Substitutions in a minibinder against a flavodoxin-like protein

The starting design is a 69-residue minibinder that lays its first and third helices against a flavodoxin-like domain-containing protein from Bacilli. All structures and outcomes here are computed, not measured by experiment.

Target: MTIILYFSRKDENFVDGEIKTLSSGNTEIVAEKIGQKIGAPSFEIVPKVAYPYDYQEVVKLAQKEKTEGIKPLYQTLNIHLDHVANIFLGFPNWFGSMPQIVAHFLEKTDLAGKNIYPFCTHEGSAFGFSLMELREICPDSNIQLGLPVRGSRVGKADEAIANWLAEYKMNGGKLK

Starting design: MGRLRREYRGVDAMILRAFGITSDEEVDEAFEEFYEYLEENGIDDDDEDLEDLYWFYFYKFLMEYLKRR

The predicted pose of the binder on its target:
């Protein structure tokens, strides 16, 4: 069985050099496109305490979370991983890393033996250090080829996503 | 050198170094192989509309390159 797990934030975001208000987060849009192409269910990692609407407040909070090692609480996900073999894992790139809420979820979740297909949204640094962080947090998981998508280009990402999913299907990522 | 190469050479070099490709000589060799890889896959790195495909092939190349070392 294959599922999609993601964290995403809407509201004020830095997009193509400007602060813009998003009605849907960029990572959520990519997760929706993946789900439409492979028919997999998606589950959102939702913070217990919402991030601020204001971009500059989010930046300060995200920086504090990273430098202090803060582990934000998230709402309980009603998922049963026993029959899950493949996980598409999505997050925005925050300061070259995965958001601390994603790191916290991964630390608290047994993903041993699972295939993880990471995707991220970014504005110029791709995955940054997040793939190495993922390998450190999930050393017993199989970290597969990932896809970074520029947040300002999520509406144009269909060809890259299709090529990526073709690799997933060729390498034994068959849907069950 | 196309626009995507020029824009991202600094970022790509930092990523290569983070994966243990650290000397200037090793980085330059990896870039030569990556740019050949882009050409073999028909990616015009002067076309900004191909940016997400550029990154797809960069990480695909990198994973394959690291297996050989």
């Amino acid at each position: 069985m294959t599922i999609i797990l993601y964290f995403s934030r809407k509201d004020e975001n830095f997009v193509d050099g400007e602060i813009k208000t998003l009605s849907s987060g960029n990572t959520e849009i990519v997760a929706e496109k993946i789900g439409q192409k492979i028919g997999a269910p998606s589950f959102e990692i939702v913070p217990k305490v919402a991030y601020p609407y204001d971009y500059q407040e989010v930046v300060k909070l995200a920086q504090k979370e990273k430098t202090e090692g803060i582990k934000p609480l998230y709402q309980t996900l009603n998922i049963h991983l026993d029959h899950v073999a493949n996980i598409f894992l999505g997050f925005p790139n925050w300061f070259g890393s995965m958001p601390q809420i994603v790191a916290h979820f991964l630390e608290k979740t047994d993903l041993a033996g699972k295939n993880i297909y990471p995707f991220c949204t970014h504005e110029g640094s791709a995955f940054g250090f997040s793939l190495m962080e993922l390998r450190e947090i999930c050393p017993d998981s199989n970290i597969q080829l990932g896809l970074p998508v520029r947040g300002s280009r999520v509406g144009k990402a269909d060809e890259a996503i299709a090529n990526w999913l073709a690799e997933y299907k060729m390498n034994g990522g068959k849907l069950k | 050198m196309g626009r995507l190469r020029r824009e991202y050479r600094g970022v790509d070099a930092m990523i290569l170094r983070a994966f243990g490709i650290t000397s200037d000589e090793e980085v330059d060799e990896a870039f030569e192989e990556f740019y050949e890889y882009l050409e073999e896959n028909g990616i015009d790195d002067d076309d900004e509309d191909l940016e997400d495909l550029y990154w797809f092939y960069f990480y695909k190349f990198l994973m394959e390159y690291l297996k050989r070392r």

The binder's third helix supplies most of the interface. Its Trp55, Phe56, Tyr59 and Met63 cover a largely nonpolar target surface that includes Ala126, Leu145, Leu147 and Pro148. At one end, the binder's Asp49, Glu51 and Asp52 meet the target's Arg150, Arg153 and Lys156, while farther along, binder Lys60 pairs with target Glu167. The first helix reaches target Gly124, Ser125 and the helix bearing Met132. Each mutant is made from the incumbent, the best design so far, and every substitution is in the binder.

Is glutamate 39 to aspartate harmful or helpful? Neither, apparently: predicted binding is about the same. The position lies in the second helix, and neither side chain makes a lasting contact with the target. The starting design remains the incumbent.

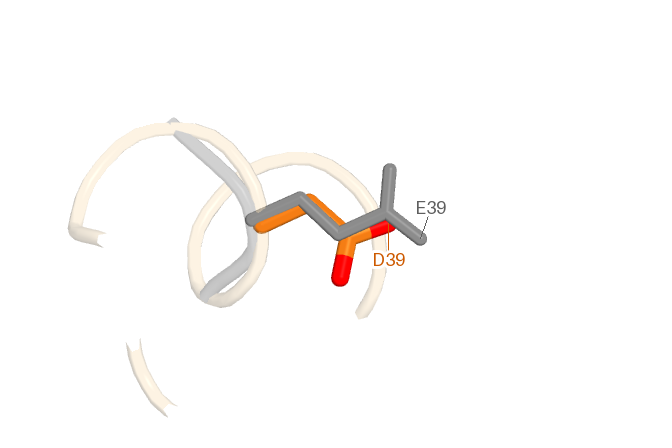
Glutamate 39 to aspartate, with the old side chain gray and the new one orange; target residues, blue in these close-ups, are too distant to appear here. The close-ups each come from a single predicted structure, whose polar contacts are dashed; the text follows the consensus of the predictions, so the two can differ.

Is alanine 18 to arginine with glutamate 51 to proline beneficial, detrimental or neutral? Strongly detrimental in the prediction, and the pair is dropped. Ala18 in the first helix sits against target Phe129 and Met132, while Glu51 in the third forms a salt bridge with Arg150. The mutant cannot be placed reliably, so its contacts are unknown. Arginine may crowd a nonpolar spot, and proline removes a charge and may disturb the helix, but their effects cannot be separated.

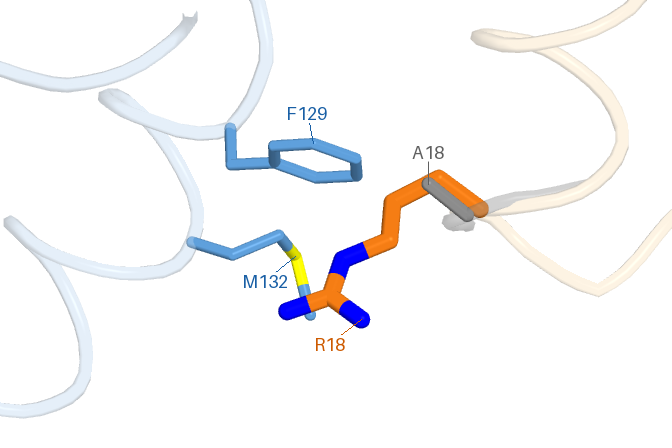
Alanine 18 to arginine, with target Phe129 and Met132.

Would a mutant with glutamate 48 to glutamine and phenylalanine 56 to glutamate bind better or worse than the incumbent? Far worse, by prediction, and with no trustworthy binding geometry. Glu48 is a loop residue that only grazes target Arg153, whereas Phe56 lies against Leu145, Leu147, Asn163, Trp164 and Glu167. Putting an acid among nonpolar groups and beside another acid is the likelier cause, though it is not tested alone. Neither substitution is kept.

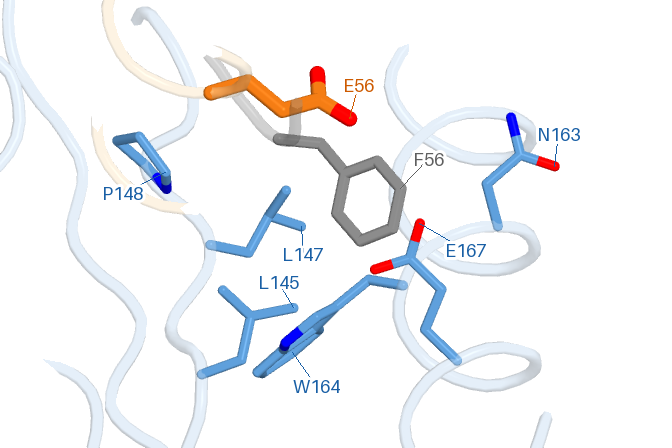
Phenylalanine 56 to glutamate, with target Leu145, Leu147, Pro148, Asn163, Trp164 and Glu167.

What is the net effect of lysine 60 to arginine? A net loss in predicted binding, so lysine stays. Both side chains touch target Leu145 and form a salt bridge with Glu167, and the local contacts therefore do not explain the result. Elsewhere, binder Ala18 loses touch with target Met132, which may mean that the bulkier group shifts the binder.

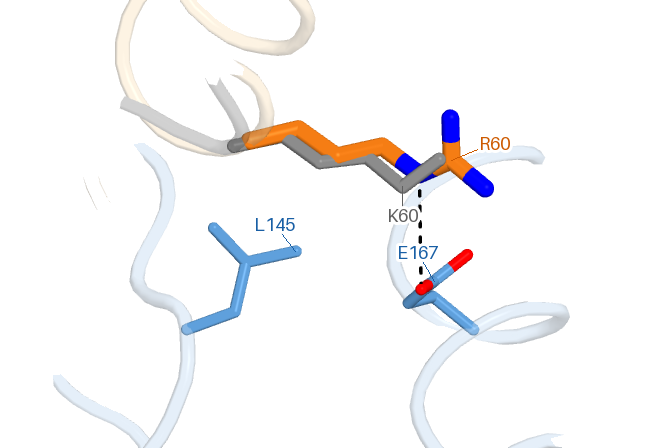
Lysine 60 to arginine, with target Leu145 and Glu167.

Does glutamate 7 to arginine compromise binding? It does not; predicted binding strengthens, and this mutant becomes the incumbent. Glu7, in the first helix, forms a salt bridge with target Arg150, and arginine replaces that attraction with a nearby like charge. The contacts do not account for the gain, although they suggest that this salt bridge is dispensable.

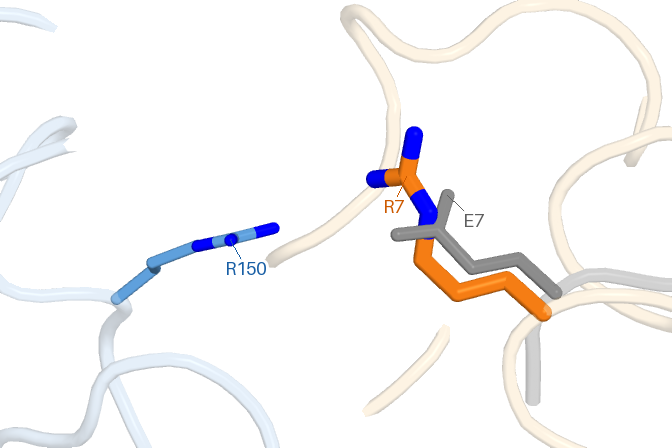
Glutamate 7 to arginine, with target Arg150.

Is lysine 60 to histidine harmful or helpful? Very harmful, according to the prediction, and lysine is again retained. Histidine still touches target Leu145 but, being shorter and mostly uncharged, loses the salt bridge with Glu167. Binder Asp52 also slips off target Val149. The missing charge probably matters, yet the arginine mutant suggests that charge alone is not enough.

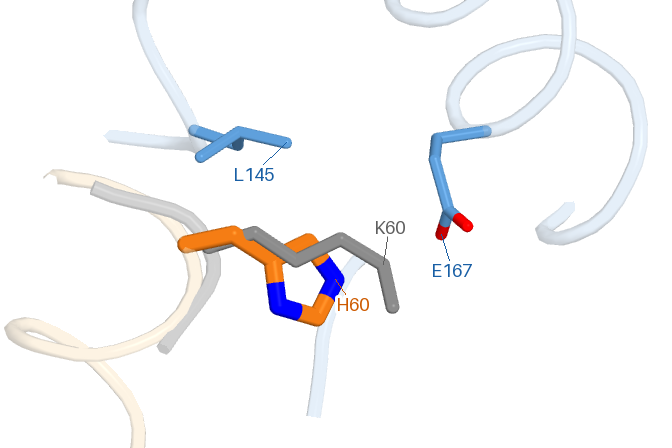
Lysine 60 to histidine, with target Leu145 and Glu167.

Which label fits phenylalanine 19 to tyrosine with aspartate 47 to asparagine: beneficial, detrimental or neutral? Beneficial, as modelled, and both are carried forward. Phe19 in the first helix touches target Leu131 and Met132. Tyrosine keeps Met132, gives up Leu131 and gains a hydrogen bond to Arg135, as its hydroxyl allows. Loop position 47 has no persistent contact either way. The new bond is a plausible contributor, but neither substitution can be credited alone.

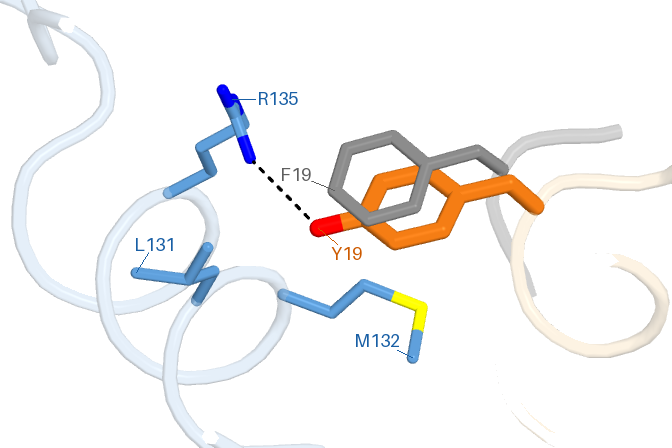
Phenylalanine 19 to tyrosine, with target Leu131, Met132 and Arg135.

Would tryptophan 55 to aspartate give better or worse binding than the incumbent? Much worse; predicted binding drops sharply and tryptophan stays. In the incumbent, its broad ring rests on target His122, Ala126 and Pro148, whereas aspartate only brushes His122 and Pro148. Binder Tyr8 also leaves target Gly124, although Glu51 settles against Arg150. A small charged group probably cannot replace the nonpolar surface that the ring buries.

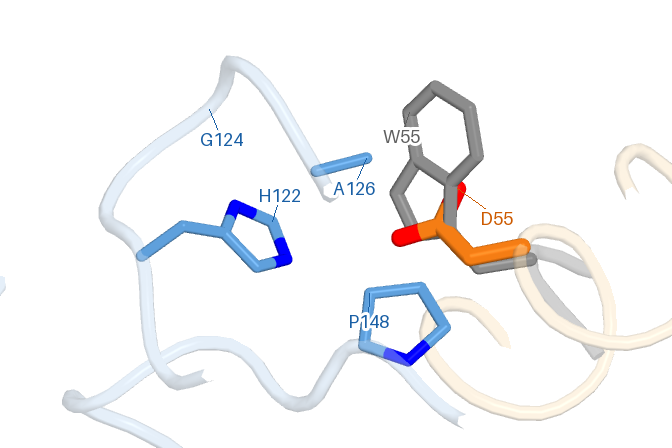
Tryptophan 55 to aspartate, with target His122, Gly124, Ala126 and Pro148.

What is the net effect of leucine 53 to isoleucine with phenylalanine 56 to leucine? A net gain in predicted binding, making this the incumbent. Both positions lie in the third helix. Ile53 keeps target Glu159 and Ala160 but releases Asn163. Leu56 keeps Leu145, Leu147, Asn163 and Trp164 but releases Glu167, and binder Trp55 parts from target His122. Since contacts are only lost, the gain may reflect a more comfortable fit, which this mutant cannot assign to either position.

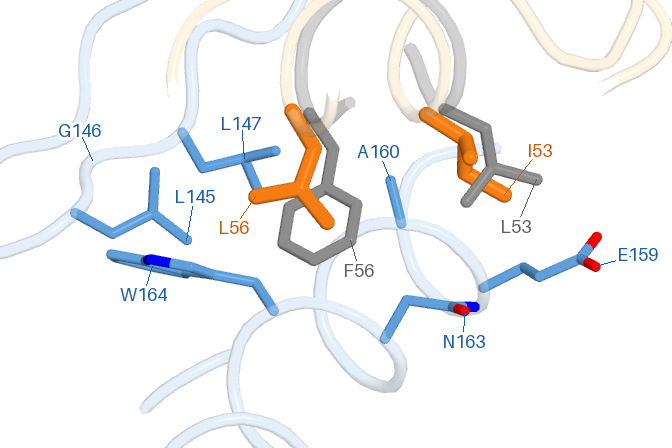
Phenylalanine 56 to leucine and leucine 53 to isoleucine, with target Leu145, Leu147, Glu159, Ala160, Asn163 and Trp164 among the residues drawn.

Does leucine 50 to asparagine with leucine 56 to phenylalanine compromise binding? Yes, severely in the prediction, and both are discarded. Loop position 50 has no regular target contact before or after. The restored Phe56 reaches target Glu167 again, but binder Met63 loses Gln144 and Leu145. The larger ring may ease that end of the helix off the target.

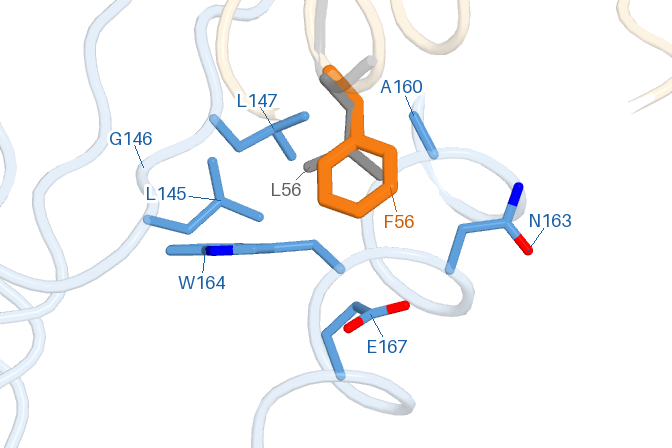
Leucine 56 to phenylalanine, with nearby target residues including Leu145, Leu147, Asn163, Trp164 and Glu167.

Is arginine 7 to leucine with tyrosine 8 to asparagine harmful or helpful? Very harmful, apparently: predicted binding falls steeply, and the modelled placement is uncertain. In the incumbent, Arg7 lies near target Arg150 and Tyr8 rests against Gly124. Glycine leaves backbone exposed for a flat ring to cover, so losing the tyrosine may matter, but the leucine could also contribute. The incumbent stands.

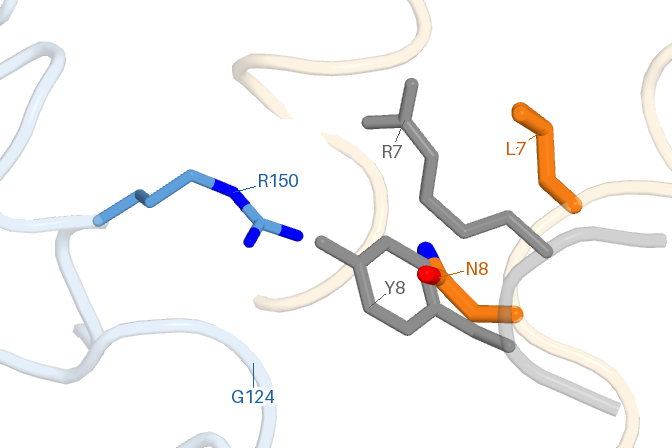
Tyrosine 8 to asparagine and arginine 7 to leucine, with target Gly124 and Arg150.

Is glutamate 32 to aspartate with leucine 56 to phenylalanine beneficial, detrimental or neutral? Markedly detrimental to predicted binding, so neither is kept. Position 32, in the second helix, does not engage the target with either acid. Phe56 again adds target Glu167 while binder Met63 loses Gln144 and Leu145. The repeated pattern casts suspicion on phenylalanine, though it again has a companion.

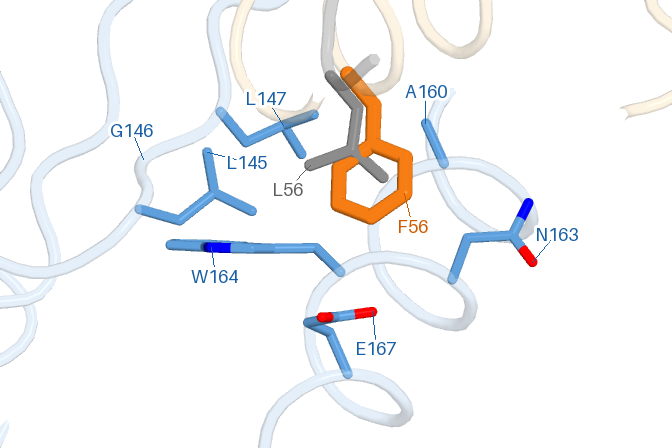
Leucine 56 to phenylalanine, beside target Leu145, Gly146, Leu147, Ala160, Asn163, Trp164 and Glu167.

Would arginine 7 to lysine with isoleucine 53 to leucine bind better or worse than the incumbent? Neither; predicted binding is about the same, and the incumbent is unchanged. Lys7 keeps a positive charge near target Arg150, and Leu53 regains Asn163 alongside Glu159 and Ala160. Unless the effects cancel, both positions tolerate a close chemical relative.

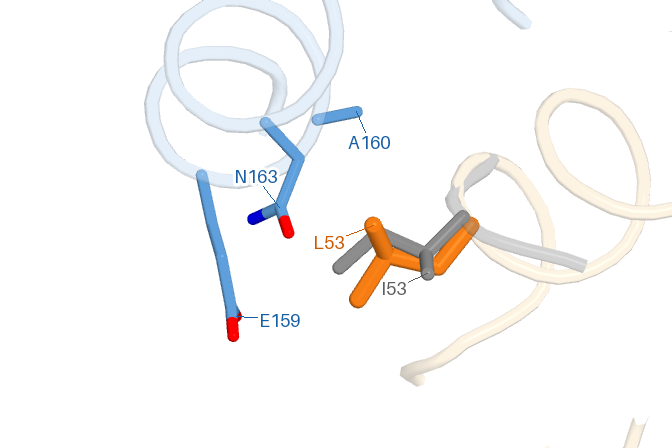
Isoleucine 53 to leucine, with target Glu159, Ala160 and Asn163.

What is the net effect of glutamate 51 to isoleucine with aspartate 52 to histidine? A large loss in predicted binding, and both acids stay. Ile51 loses the salt bridge with target Arg150 and only skims Arg153. His52 loses the salt bridge with Arg153, though it keeps the hydrogen bond to the Arg150 backbone, adds another to Lys156 and touches more of the target. Other contacts shift too: binder Tyr8 trades target Gly124 for a hydrogen bond to Arg150, and binder Asp49 loses its backbone bond to Arg153 while leaning on Lys156. The new contacts seemingly cannot replace negative charge against this basic patch.

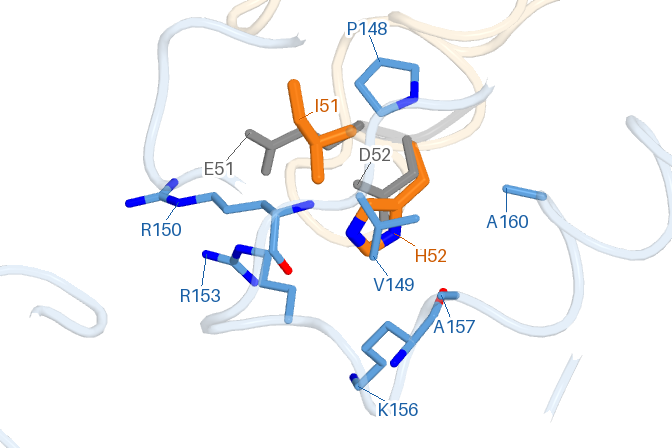
Aspartate 52 to histidine and glutamate 51 to isoleucine, with target residues including Val149, Arg150, Arg153, Lys156 and Ala157.

Does isoleucine 15 to threonine with glutamate 51 to tryptophan compromise binding? Yes, predicted binding is badly weakened, and the pair is set aside. Ile15 in the first helix lightly touches target Ser125, and threonine loses even that. Trp51 gives up both Arg150 and Arg153 and finds no stable partner. Every mutant lacking Glu51 fares poorly, which suggests that the acid matters, although each carries another substitution.

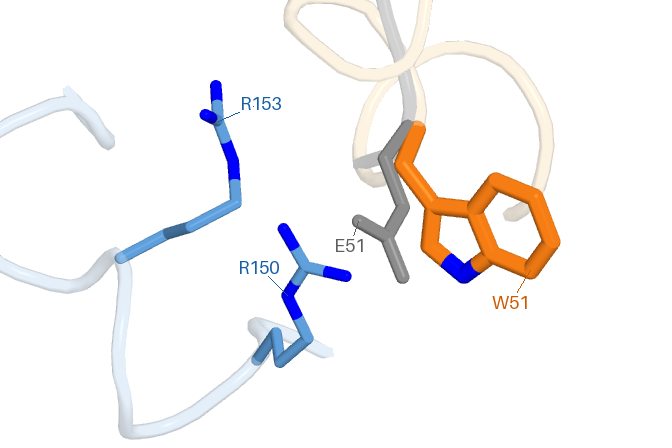
Glutamate 51 to tryptophan, with target Arg150 and Arg153.

Is leucine 56 to phenylalanine, on its own, harmful or helpful? Harmful, apparently: predicted binding is worse, and leucine stays. The ring once more gains target Glu167 while binder Met63 loses Gln144 and Leu145. This isolates a preference for leucine in this background, probably because it lets the helix seat more fully. The loss is smaller than in the paired mutants, and the contacts do not explain the difference.

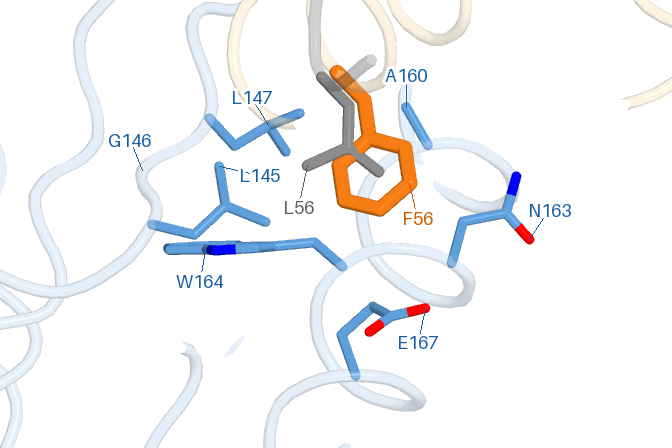
Leucine 56 to phenylalanine alone, with target residues including Leu145, Leu147, Asn163, Trp164 and Glu167.

The best design overall carries glutamate 7 to arginine, phenylalanine 19 to tyrosine, aspartate 47 to asparagine, leucine 53 to isoleucine and phenylalanine 56 to leucine. It is predicted to bind far better than the starting design, with a confidently modelled interface. Its Tyr19 still touches target Met132 but no longer shows the hydrogen bond to Arg135.

Final design: MGRLRRRYRGVDAMILRAYGITSDEEVDEAFEEFYEYLEENGIDDDNEDLEDIYWLYFYKFLMEYLKRR

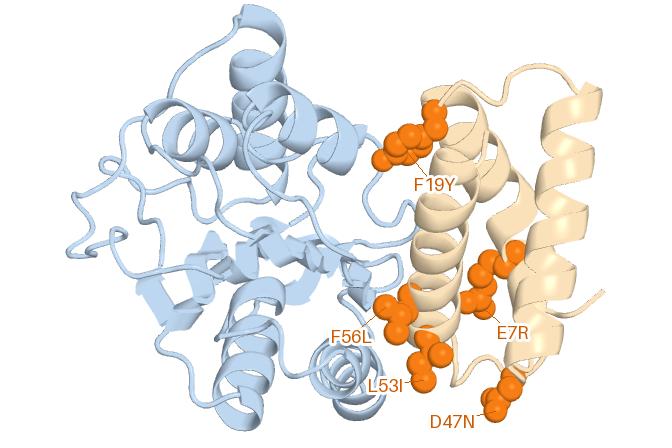
The whole final complex, with the target pale blue, the binder pale orange and the side chains that differ from the start as orange spheres.

Against this target, the predictions favor a third helix with a nonpolar center and complementary charges on either side. Binder position 55 suits a large ring over target Ala126 and Pro148. Position 56 suits leucine against target Leu145, Leu147 and Trp164, and position 53 appears to accept leucine or isoleucine. Binder Tyr59 and Met63 extend this surface, though neither is varied. The predictions also favor acids at binder positions 51 and 52, facing target Arg150 and Arg153, and lysine at 60, facing Glu167.

In the binder's first helix, arginine is favored over glutamate at 7, and lysine seems acceptable. Tyr8 over target Gly124, with Ala18 and Tyr19 against Met132, are reasonable to keep, though the evidence comes from paired substitutions. The predictions disfavor acids at 55 or 56, phenylalanine at 56, arginine or histidine at 60, and mutants that strip the acids at 51 and 52.